Target, a bacterial glutaredoxin: MTTLTLFTRERCHLCEEAHAALERVRARLPFELAVVDLDREAGPEKRALYDWEVPVVELDGRKIMKYRVDERRLERLLSGPE

Starting binder, a nanobody (VHH): EVQLVESGGGLVQPGRSLTLSCAASGSISSSDVMGWYRQAPGKQRELVAAIVESVTVYADSVKGRFTISRDNAKNSIYLQMNSLRPEDTALYYCARRIPPLGNEPYWGQGTQVTVSS

Predicted complex (target, then binder):
């Protein structure tokens, strides 16, 4: 089971849109979703690295998207290699 | 209430060095996220380096060449830029975010760095 992590911030409309997009994809392709508040729940390295880039989506610790979720690209990533 | 003033930019030849400074108008804390961002014409603003507590992070394009530091006694952060390249040409901004907030970050006005023959 693939796990995605969404780094978010309060009062962030792009973060809300990204979360909704992830849930739409999740309804079609199963994955686990961890939602992490950057300011309250992340350590100093992630806070330093992602402060201006939220929302950020990681797959297995690797940043794959920022700002907006491209649902088609995510579906391709989750469907495995060709 | 919080102001950030950058300085130290200029025109330099490739291979040379510059030090950027960013002075904050109030006391800074090691728990603040402070950093340097840059924006070249026609490109999006990008992270150059950031510091929180004792942790520093760098963009891959500047690792080994740039060093961020903080001096809490002077309420300042610095960016030592070595081995400058033409692609480092950009407007460099200092930024500060004070936790535990969903607040917008504070930005300076920017200082221009131009690397050209």
């Amino acid at each position: 089971m693939t796990t995605l992590t969404l780094f978010t911030r309060e009062r962030c409309h792009l973060c809300e849109e990204a979360h909704a997009a992830l849930e739409r994809v999740r309804a079609r392709l199963p994955f686990e979703l961890a939602v992490v508040d950057l300011d309250r729940e992340a350590g100093p390295e992630k806070r330093a690295l992602y402060d201006w880039e939220v929302p950020v989506v990681e797959l297995d610790g690797r940043k794959i998207m920022k700002y907006r979720v491209d649902e088609r690209r995510l579906e391709r990533l989750l469907s495995g290699p060709e | 209430e919080v102001q950030l003033v950058e300085s130290g930019g200029g025109l330099v030849q490739p291979g040379r060095s510059l030090t950027l400074s960013c002075a904050a108008s109030g006391s800074i804390s090691s728990s603040d996220v402070m950093g340097w961002y840059r924006q070249a014409p026609g490109k999006q603003r990008e992270l150059v380096a950031a510091i929180v507590e004792s942790v520093t992070v760098y963009a891959d394009s500047v690792k080994g060449r740039f060093t961020i530091s903080r001096d809490n006694a002077k309420n300042s952060i610095y960016l030592q830029m070595n081995s400058l390249r033409p692609e480092d040409t950009a407007l460099y901004y200092c930024a500060r975010r004070i936790p535990p907030l969903g607040n917008e970050p504070y930005w300076g006005q920017g200082t221009q760095v131009t690397v050209s023959s």

The site comprised the target's helical residues Pro44, Glu45, Arg47, Ala48 and Leu49 and its loop residues Arg9, Asp39, Asp51 and Trp52. At the start, the binder's CDR1 lay against target Arg47 and Asp51, CDR2 covered the helix, Arg97 of CDR3 paired with target Asp51, and framework residues Tyr37, Arg45 and Trp107 met target Trp52. Numbering ran sequentially along each chain, not by an antibody scheme. All structures and effects on binding described here came from computation, not from experiment.

The first variant changed proline 105 to glycine in CDR3, where the proline grazed target Trp52. It was expected to be a much stronger binder and became the current lead. Gly105 also made only marginal contact, but binder Ala95 and Arg97 now rested against Trp52. Removing the rigid proline probably let the loop settle around the indole ring.

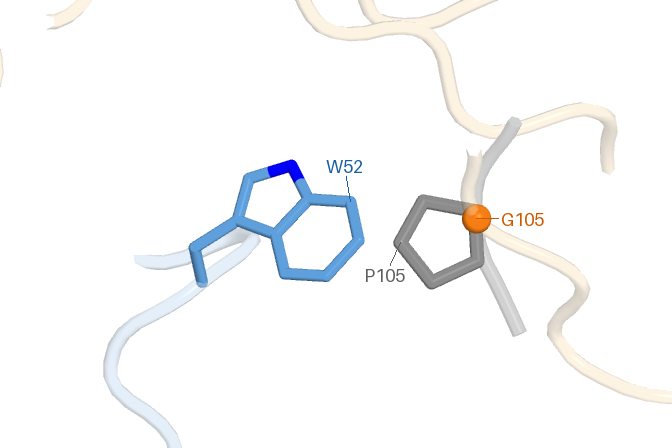
Proline 105 to glycine beside target Trp52, with the old side chain gray, the new residue orange and the target blue. The close-ups each come from a single predicted structure, whose polar contacts are dashed; some don't hold up in repeat predictions, and the text doesn't count them.

Next came proline 99 to tryptophan, at a CDR3 position with no consistent target contact. The mutation was predicted to be tolerated, without clear gain, and was not kept. Trp99 only brushed target Arg47, and binder Asn103 reached target Arg11, apparently adding little.

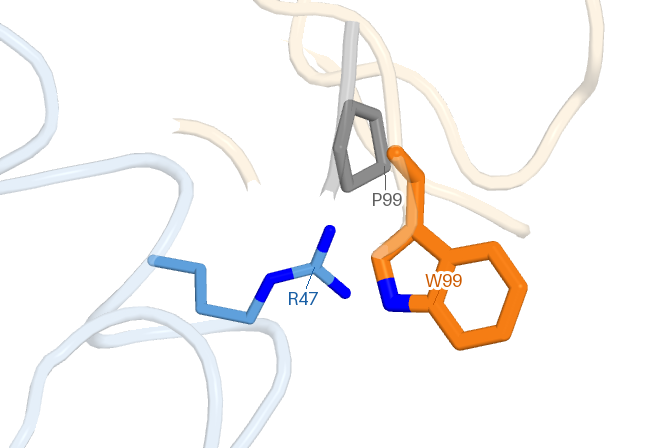
Proline 99 to tryptophan, with target Arg47.

Alanine 50 to threonine altered a CDR2 residue that sat against target Ala48. The predicted effect was negative, so alanine stayed. Thr50 hydrogen-bonded to the Ala48 backbone, and other contacts appeared, including a hydrogen bond from binder Tyr37 to target Trp52. However, binder Leu47 left target Leu49, and binder Ala95 left Trp52. The branched side chain may have shifted the binder, trading away useful nonpolar packing.

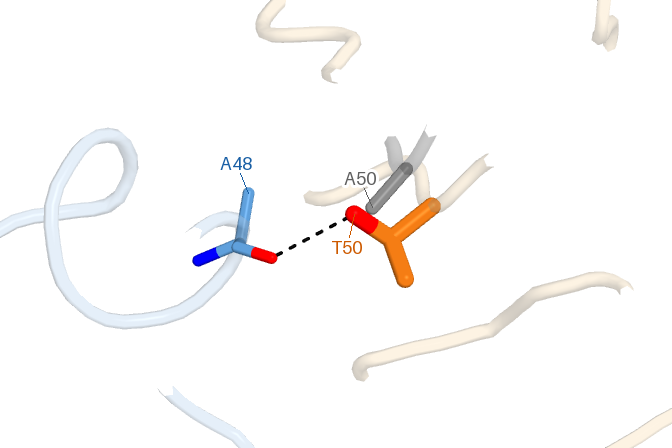
Alanine 50 to threonine, with target Ala48.

Also in CDR2, valine 57 to tryptophan replaced a side chain lying across target Ala48 and Leu49. This variant was expected to be a much weaker binder and was dropped. It could not be placed reliably on the target, so its contacts were unknown. An indole may simply have been too large to fit against the helix.

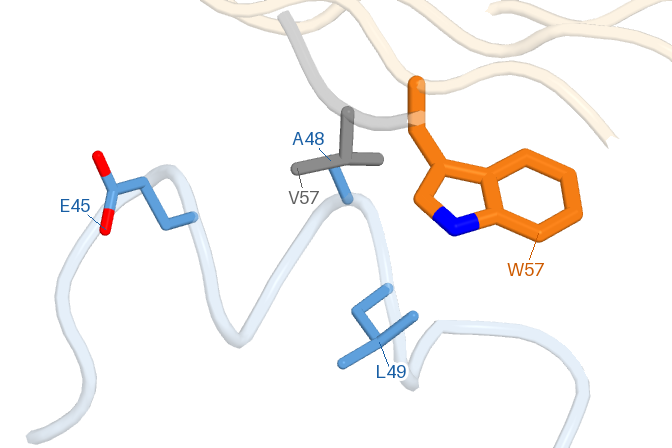
Valine 57 to tryptophan, with target Glu45, Ala48 and Leu49.

Serine 31 to arginine in CDR1 was paired with proline 100 to serine in CDR3. The Ser31 backbone hydrogen-bonded to target Arg47, while Pro100 had no lasting contact. The pair was predicted to be advantageous, and both mutations entered the current lead. Arg31 kept the backbone bond and Ser100 stayed off the target, so the contacts did not explain the gain, and neither mutation could be credited alone.

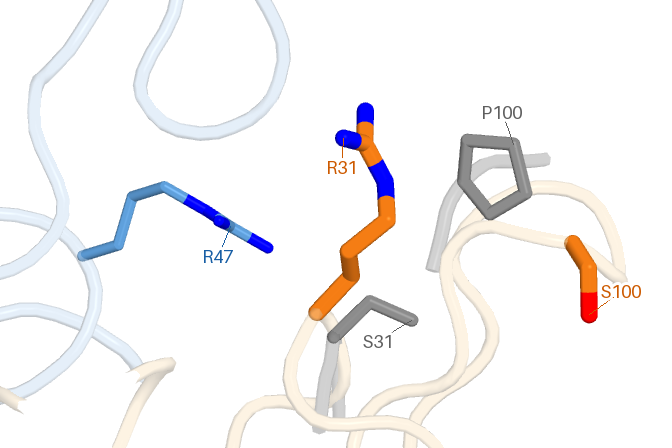
Serine 31 to arginine and proline 100 to serine, with target Arg47.

Proline 99 to tryptophan was then tried on this new background, in which Pro99 lightly touched target Arg47. The predicted effect was positive, and the variant became the current lead. Trp99 lay against target Asp39 and Arg47, and an aromatic face generally suits an arginine's charged group. Since the same mutation had been neutral earlier, the changes at 31 and 100 may have helped it reach the target.

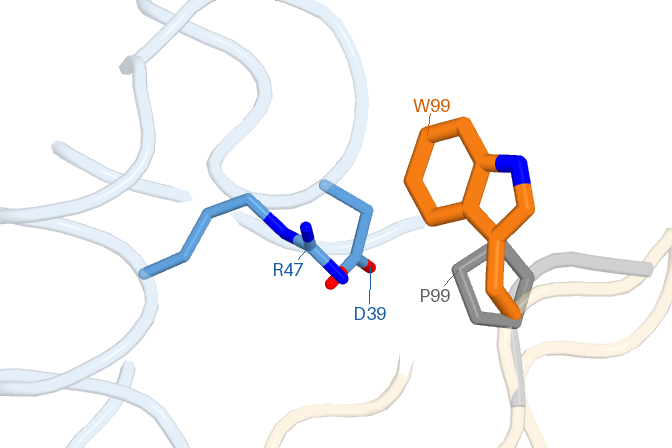
Proline 99 to tryptophan, with target Asp39 and Arg47.

The next variant combined glutamate 53 to tyrosine with tryptophan 99 to lysine. Glu53, in CDR2, skimmed target Pro44, and Trp99 contacted target Asp39 and Arg47. The combination was predicted to be severely damaging and was discarded. No dependable binding geometry emerged. Both mutations made the binder more positive near target Arg47, so repulsion was plausible, but their effects could not be separated.

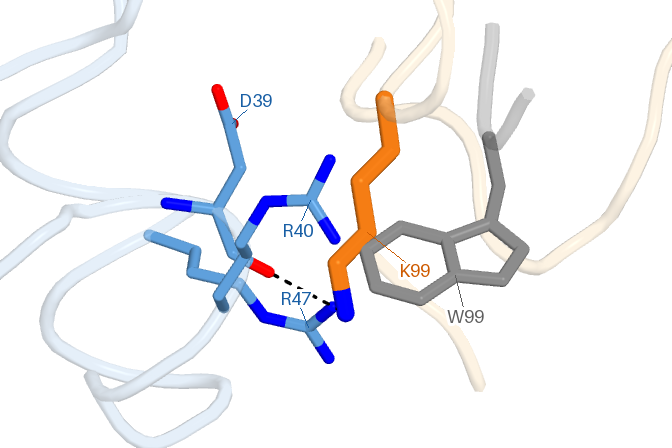
Tryptophan 99 to lysine, with target Asp39, Arg40 and Arg47.

Tryptophan 99 to glutamine, on its own, replaced the same ring against target Asp39 and Arg47. The predicted effect was about neutral, and the current lead kept tryptophan. Gln99 made no persistent contact, but binder Glu53 formed a salt bridge with target Arg47, which may have offset the lost packing.

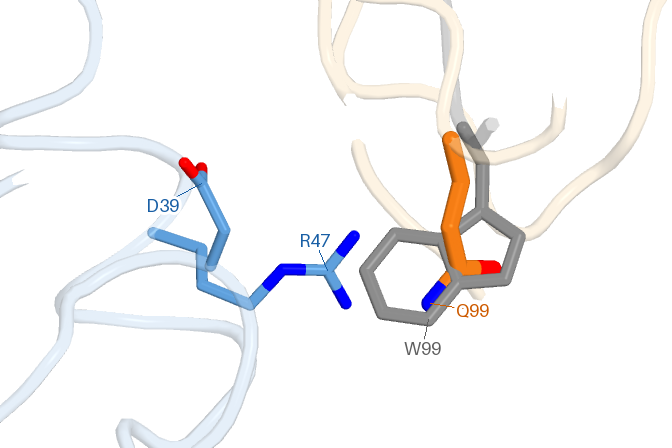
Tryptophan 99 to glutamine, with target Asp39 and Arg47.

Arginine 97 to threonine changed the CDR3 residue that formed a salt bridge with target Asp51 and hydrogen-bonded to its backbone. The arginine also leaned on target Trp52 and, despite their like charges, target Arg9. A much weaker binder was expected, and the mutation was rejected. Thr97 still touched and hydrogen-bonded to Asp51, but the short, neutral side chain lost the salt bridge and reached neither Arg9 nor Trp52. Charge and length probably both mattered.

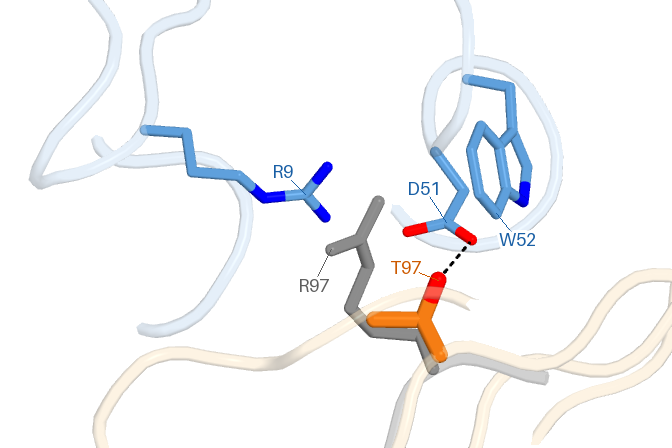
Arginine 97 to threonine, with target Arg9, Asp51 and Trp52.

Alanine 50 to glycine came together with glycine 105 to tyrosine. Ala50 rested on target Ala48, and Gly105 lay at the edge of target Trp52. The predicted effect was strongly negative, so neither was retained. The modelled complex was too uncertain to read. Losing the methyl against the helix, crowding the loop near Trp52, or both could have been responsible.

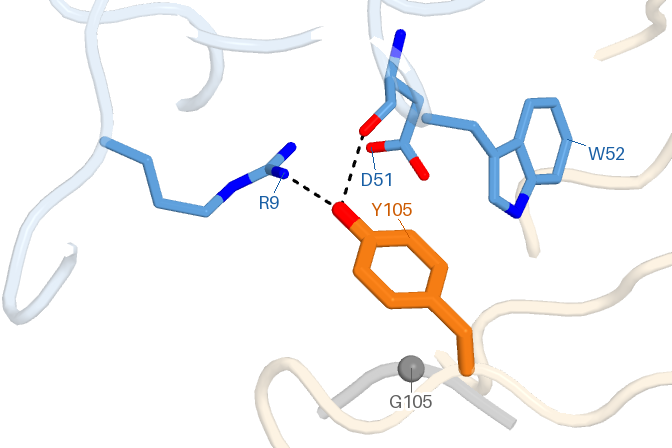
Glycine 105 to tyrosine, with target Arg9, Asp51 and Trp52.

Another pair was valine 33 to isoleucine and valine 57 to lysine. Val33, in CDR1, sat against target Arg47 and Asp51, and Val57 against target Ala48 and Leu49. The variant was predicted to be highly damaging to binding and was set aside. Ile33 kept the same partners, Lys57 exchanged Leu49 for target Glu45, and binder Arg97 lost its hydrogen bond to the Asp51 backbone. Either larger side chain might have displaced the binder, and bringing lysine to a glutamate evidently did not compensate.

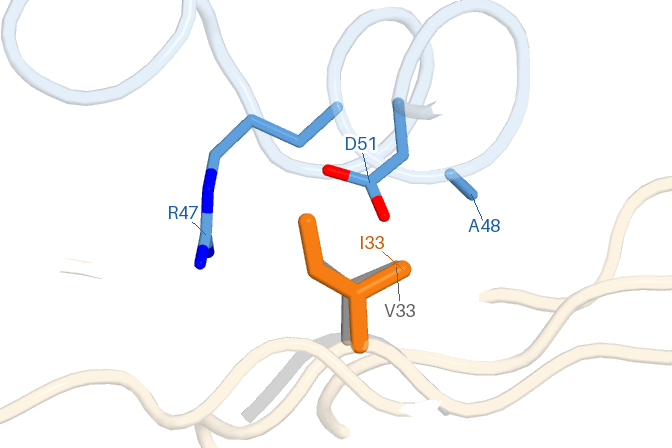
Valine 33 to isoleucine, with target Arg47, Ala48 and Asp51.

Valine 33 to tyrosine changed only the residue facing target Arg47 and Asp51. This was expected to be a far weaker binder, and valine remained. Tyr33 left Arg47 and contacted target Ala48, Asp51 and Trp52. New contacts formed elsewhere, including a hydrogen bond from binder Asn103 to target Asp39, but Arg97 again lost its bond to the Asp51 backbone. The ring's bulk likely disturbed the fit around that aspartate.

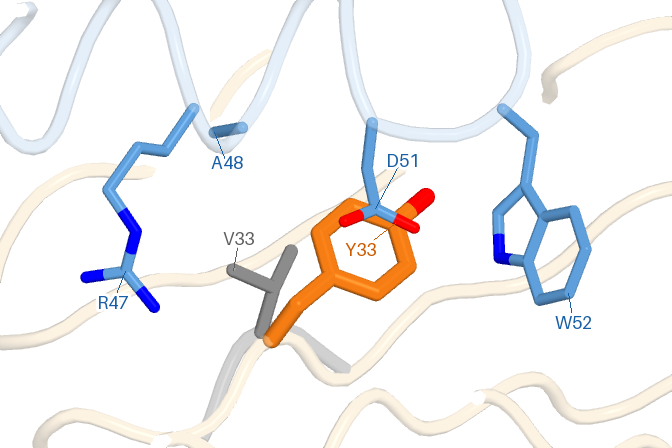
Valine 33 to tyrosine, with target Arg47, Ala48, Asp51 and Trp52.

Arginine 96 to valine affected a CDR3 residue in only glancing contact with target Trp52. It was predicted to be damaging and was not carried forward. Val96 was equally peripheral, yet binder Arg97 lost both its Trp52 packing and its bond to the target Asp51 backbone, and Trp99 parted from target Arg47. Binder Asn103 did gain a hydrogen bond to target Asp39. Arg96 may have served indirectly, by holding the loop in shape.

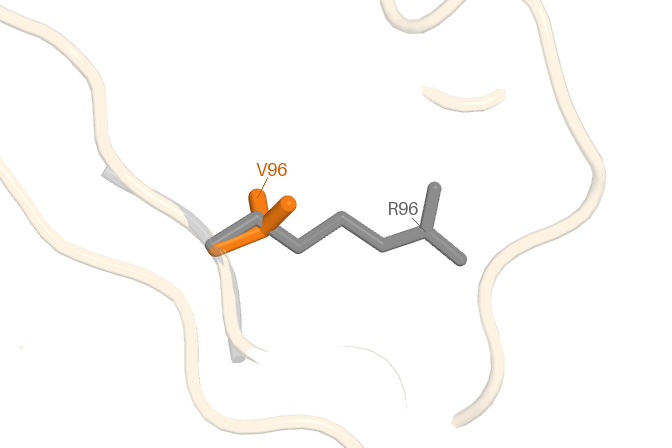
Arginine 96 to valine, with no target residue near enough to draw.

Arginine 97 to glutamine returned to the side chain that engaged target Asp51, Arg9 and Trp52. The predicted effect was large and negative, leaving the current lead unchanged. No trustworthy placement was found. Glutamine can donate hydrogen bonds but lacks a charge, so loss of the salt bridge was a likely cause.

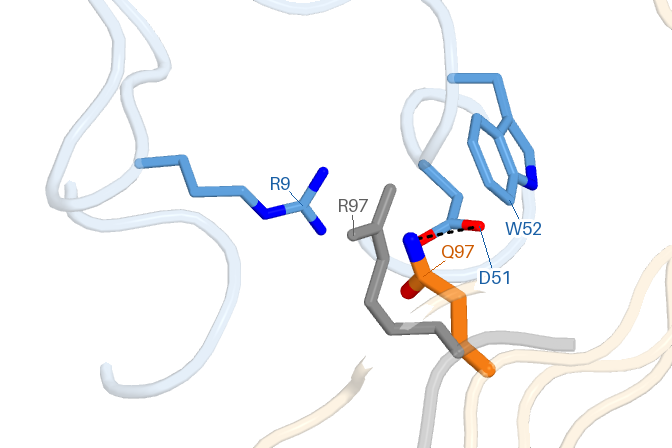
Arginine 97 to glutamine, with target Arg9, Asp51 and Trp52.

Valine 33 to leucine was combined with valine 52 to isoleucine. Val33 touched target Arg47 and Asp51, while the binder's Val52, in CDR2, covered target Pro44 and Ala48. The result was expected to be a much weaker binder and was not adopted. Leu33 moved from Arg47 to Ala48 while keeping Asp51, and Ile52 retained only Pro44. Binder Arg31 lost its backbone bond to Arg47, Ala50 lost Ala48, and Arg97 lost target Arg9. Modest extra bulk, at either position or both, seemed to pry apart a close fit.

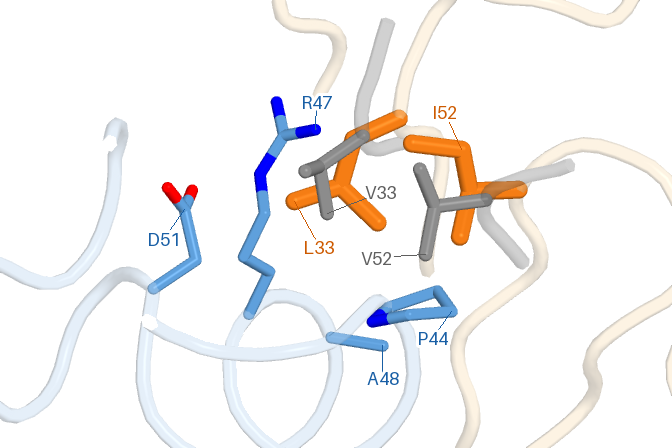
Valine 33 to leucine and valine 52 to isoleucine, with target Pro44, Arg47, Ala48 and Asp51.

Arginine 97 to phenylalanine put an aromatic ring where the arginine met target Arg9, Asp51 and Trp52. It was predicted to be very damaging, and arginine was kept. The binding geometry was unresolved, but a nonpolar ring presumably could not replace the charge pairing and hydrogen bonding with Asp51.

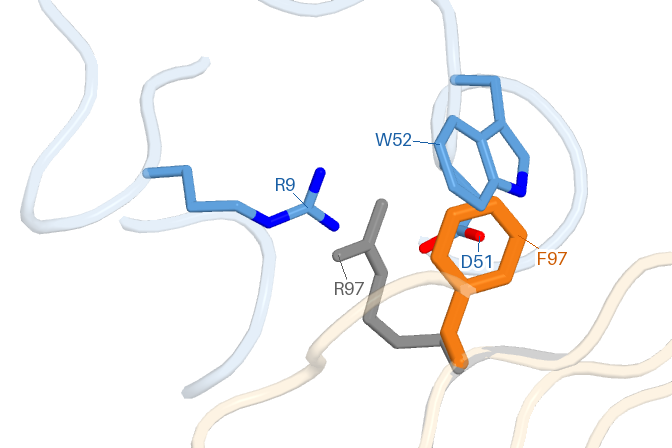
Arginine 97 to phenylalanine, overlaid on the earlier design's pose, with target Arg9, Asp51 and Trp52.

Tyrosine 106 to asparagine altered a CDR3 residue that scarcely reached target Trp52. The predicted effect was strongly negative, and tyrosine stayed. Asn106 made the same faint contact, so the interface offered no explanation. The ring might have supported the binder's own loop structure.

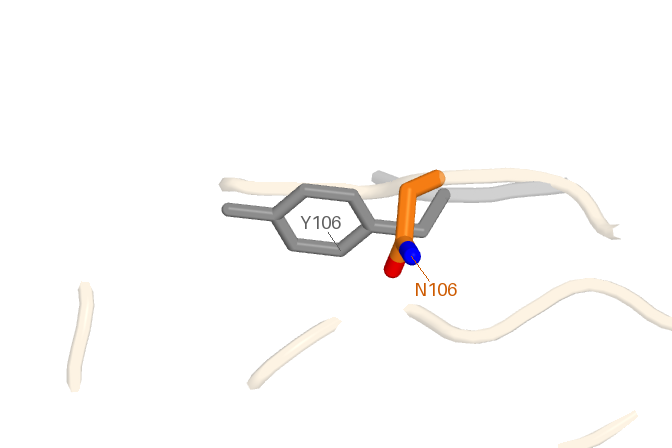
Tyrosine 106 to asparagine, with no target residue near enough to draw.

The best design overall was the sixth variant, carrying serine 31 to arginine, proline 99 to tryptophan, proline 100 to serine and proline 105 to glycine. It was expected to be a much stronger binder than the starting nanobody, although confidence in its modelled interface was only moderate.

Final sequence: EVQLVESGGGLVQPGRSLTLSCAASGSISSRDVMGWYRQAPGKQRELVAAIVESVTVYADSVKGRFTISRDNAKNSIYLQMNSLRPEDTALYYCARRIWSLGNEGYWGQGTQVTVSS

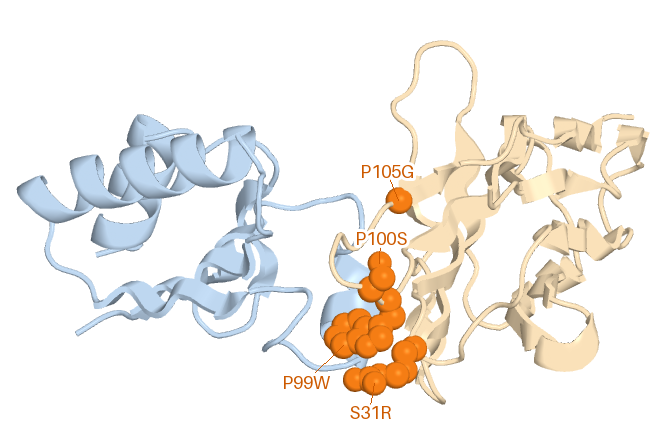
The whole final complex, with the target pale blue, the binder pale orange and side chains that differ from the start as orange spheres.

Against this target, the predictions favored a long, positive arginine at binder position 97, engaging both the side chain and backbone of target Asp51. They favored compact nonpolar residues along the target helix, namely Val33, Ala50, Val52 and Val57, although position 52 was changed only as part of a pair. Target Trp52 was enclosed by binder Tyr37, Ala95, Arg97 and Trp107, with glycine preferred over proline at 105. Arg31 and Ser100 helped as a pair, and alongside them tryptophan and glutamine served about equally at 99.

The predictions disfavored extra bulk against the helix, neutral replacements for Arg97, and the substitutions tried at Arg96 and Tyr106, even though those residues hardly touched the target. New contacts elsewhere did not rescue any variant that lost the hydrogen bond from binder Arg97 to the backbone of target Asp51.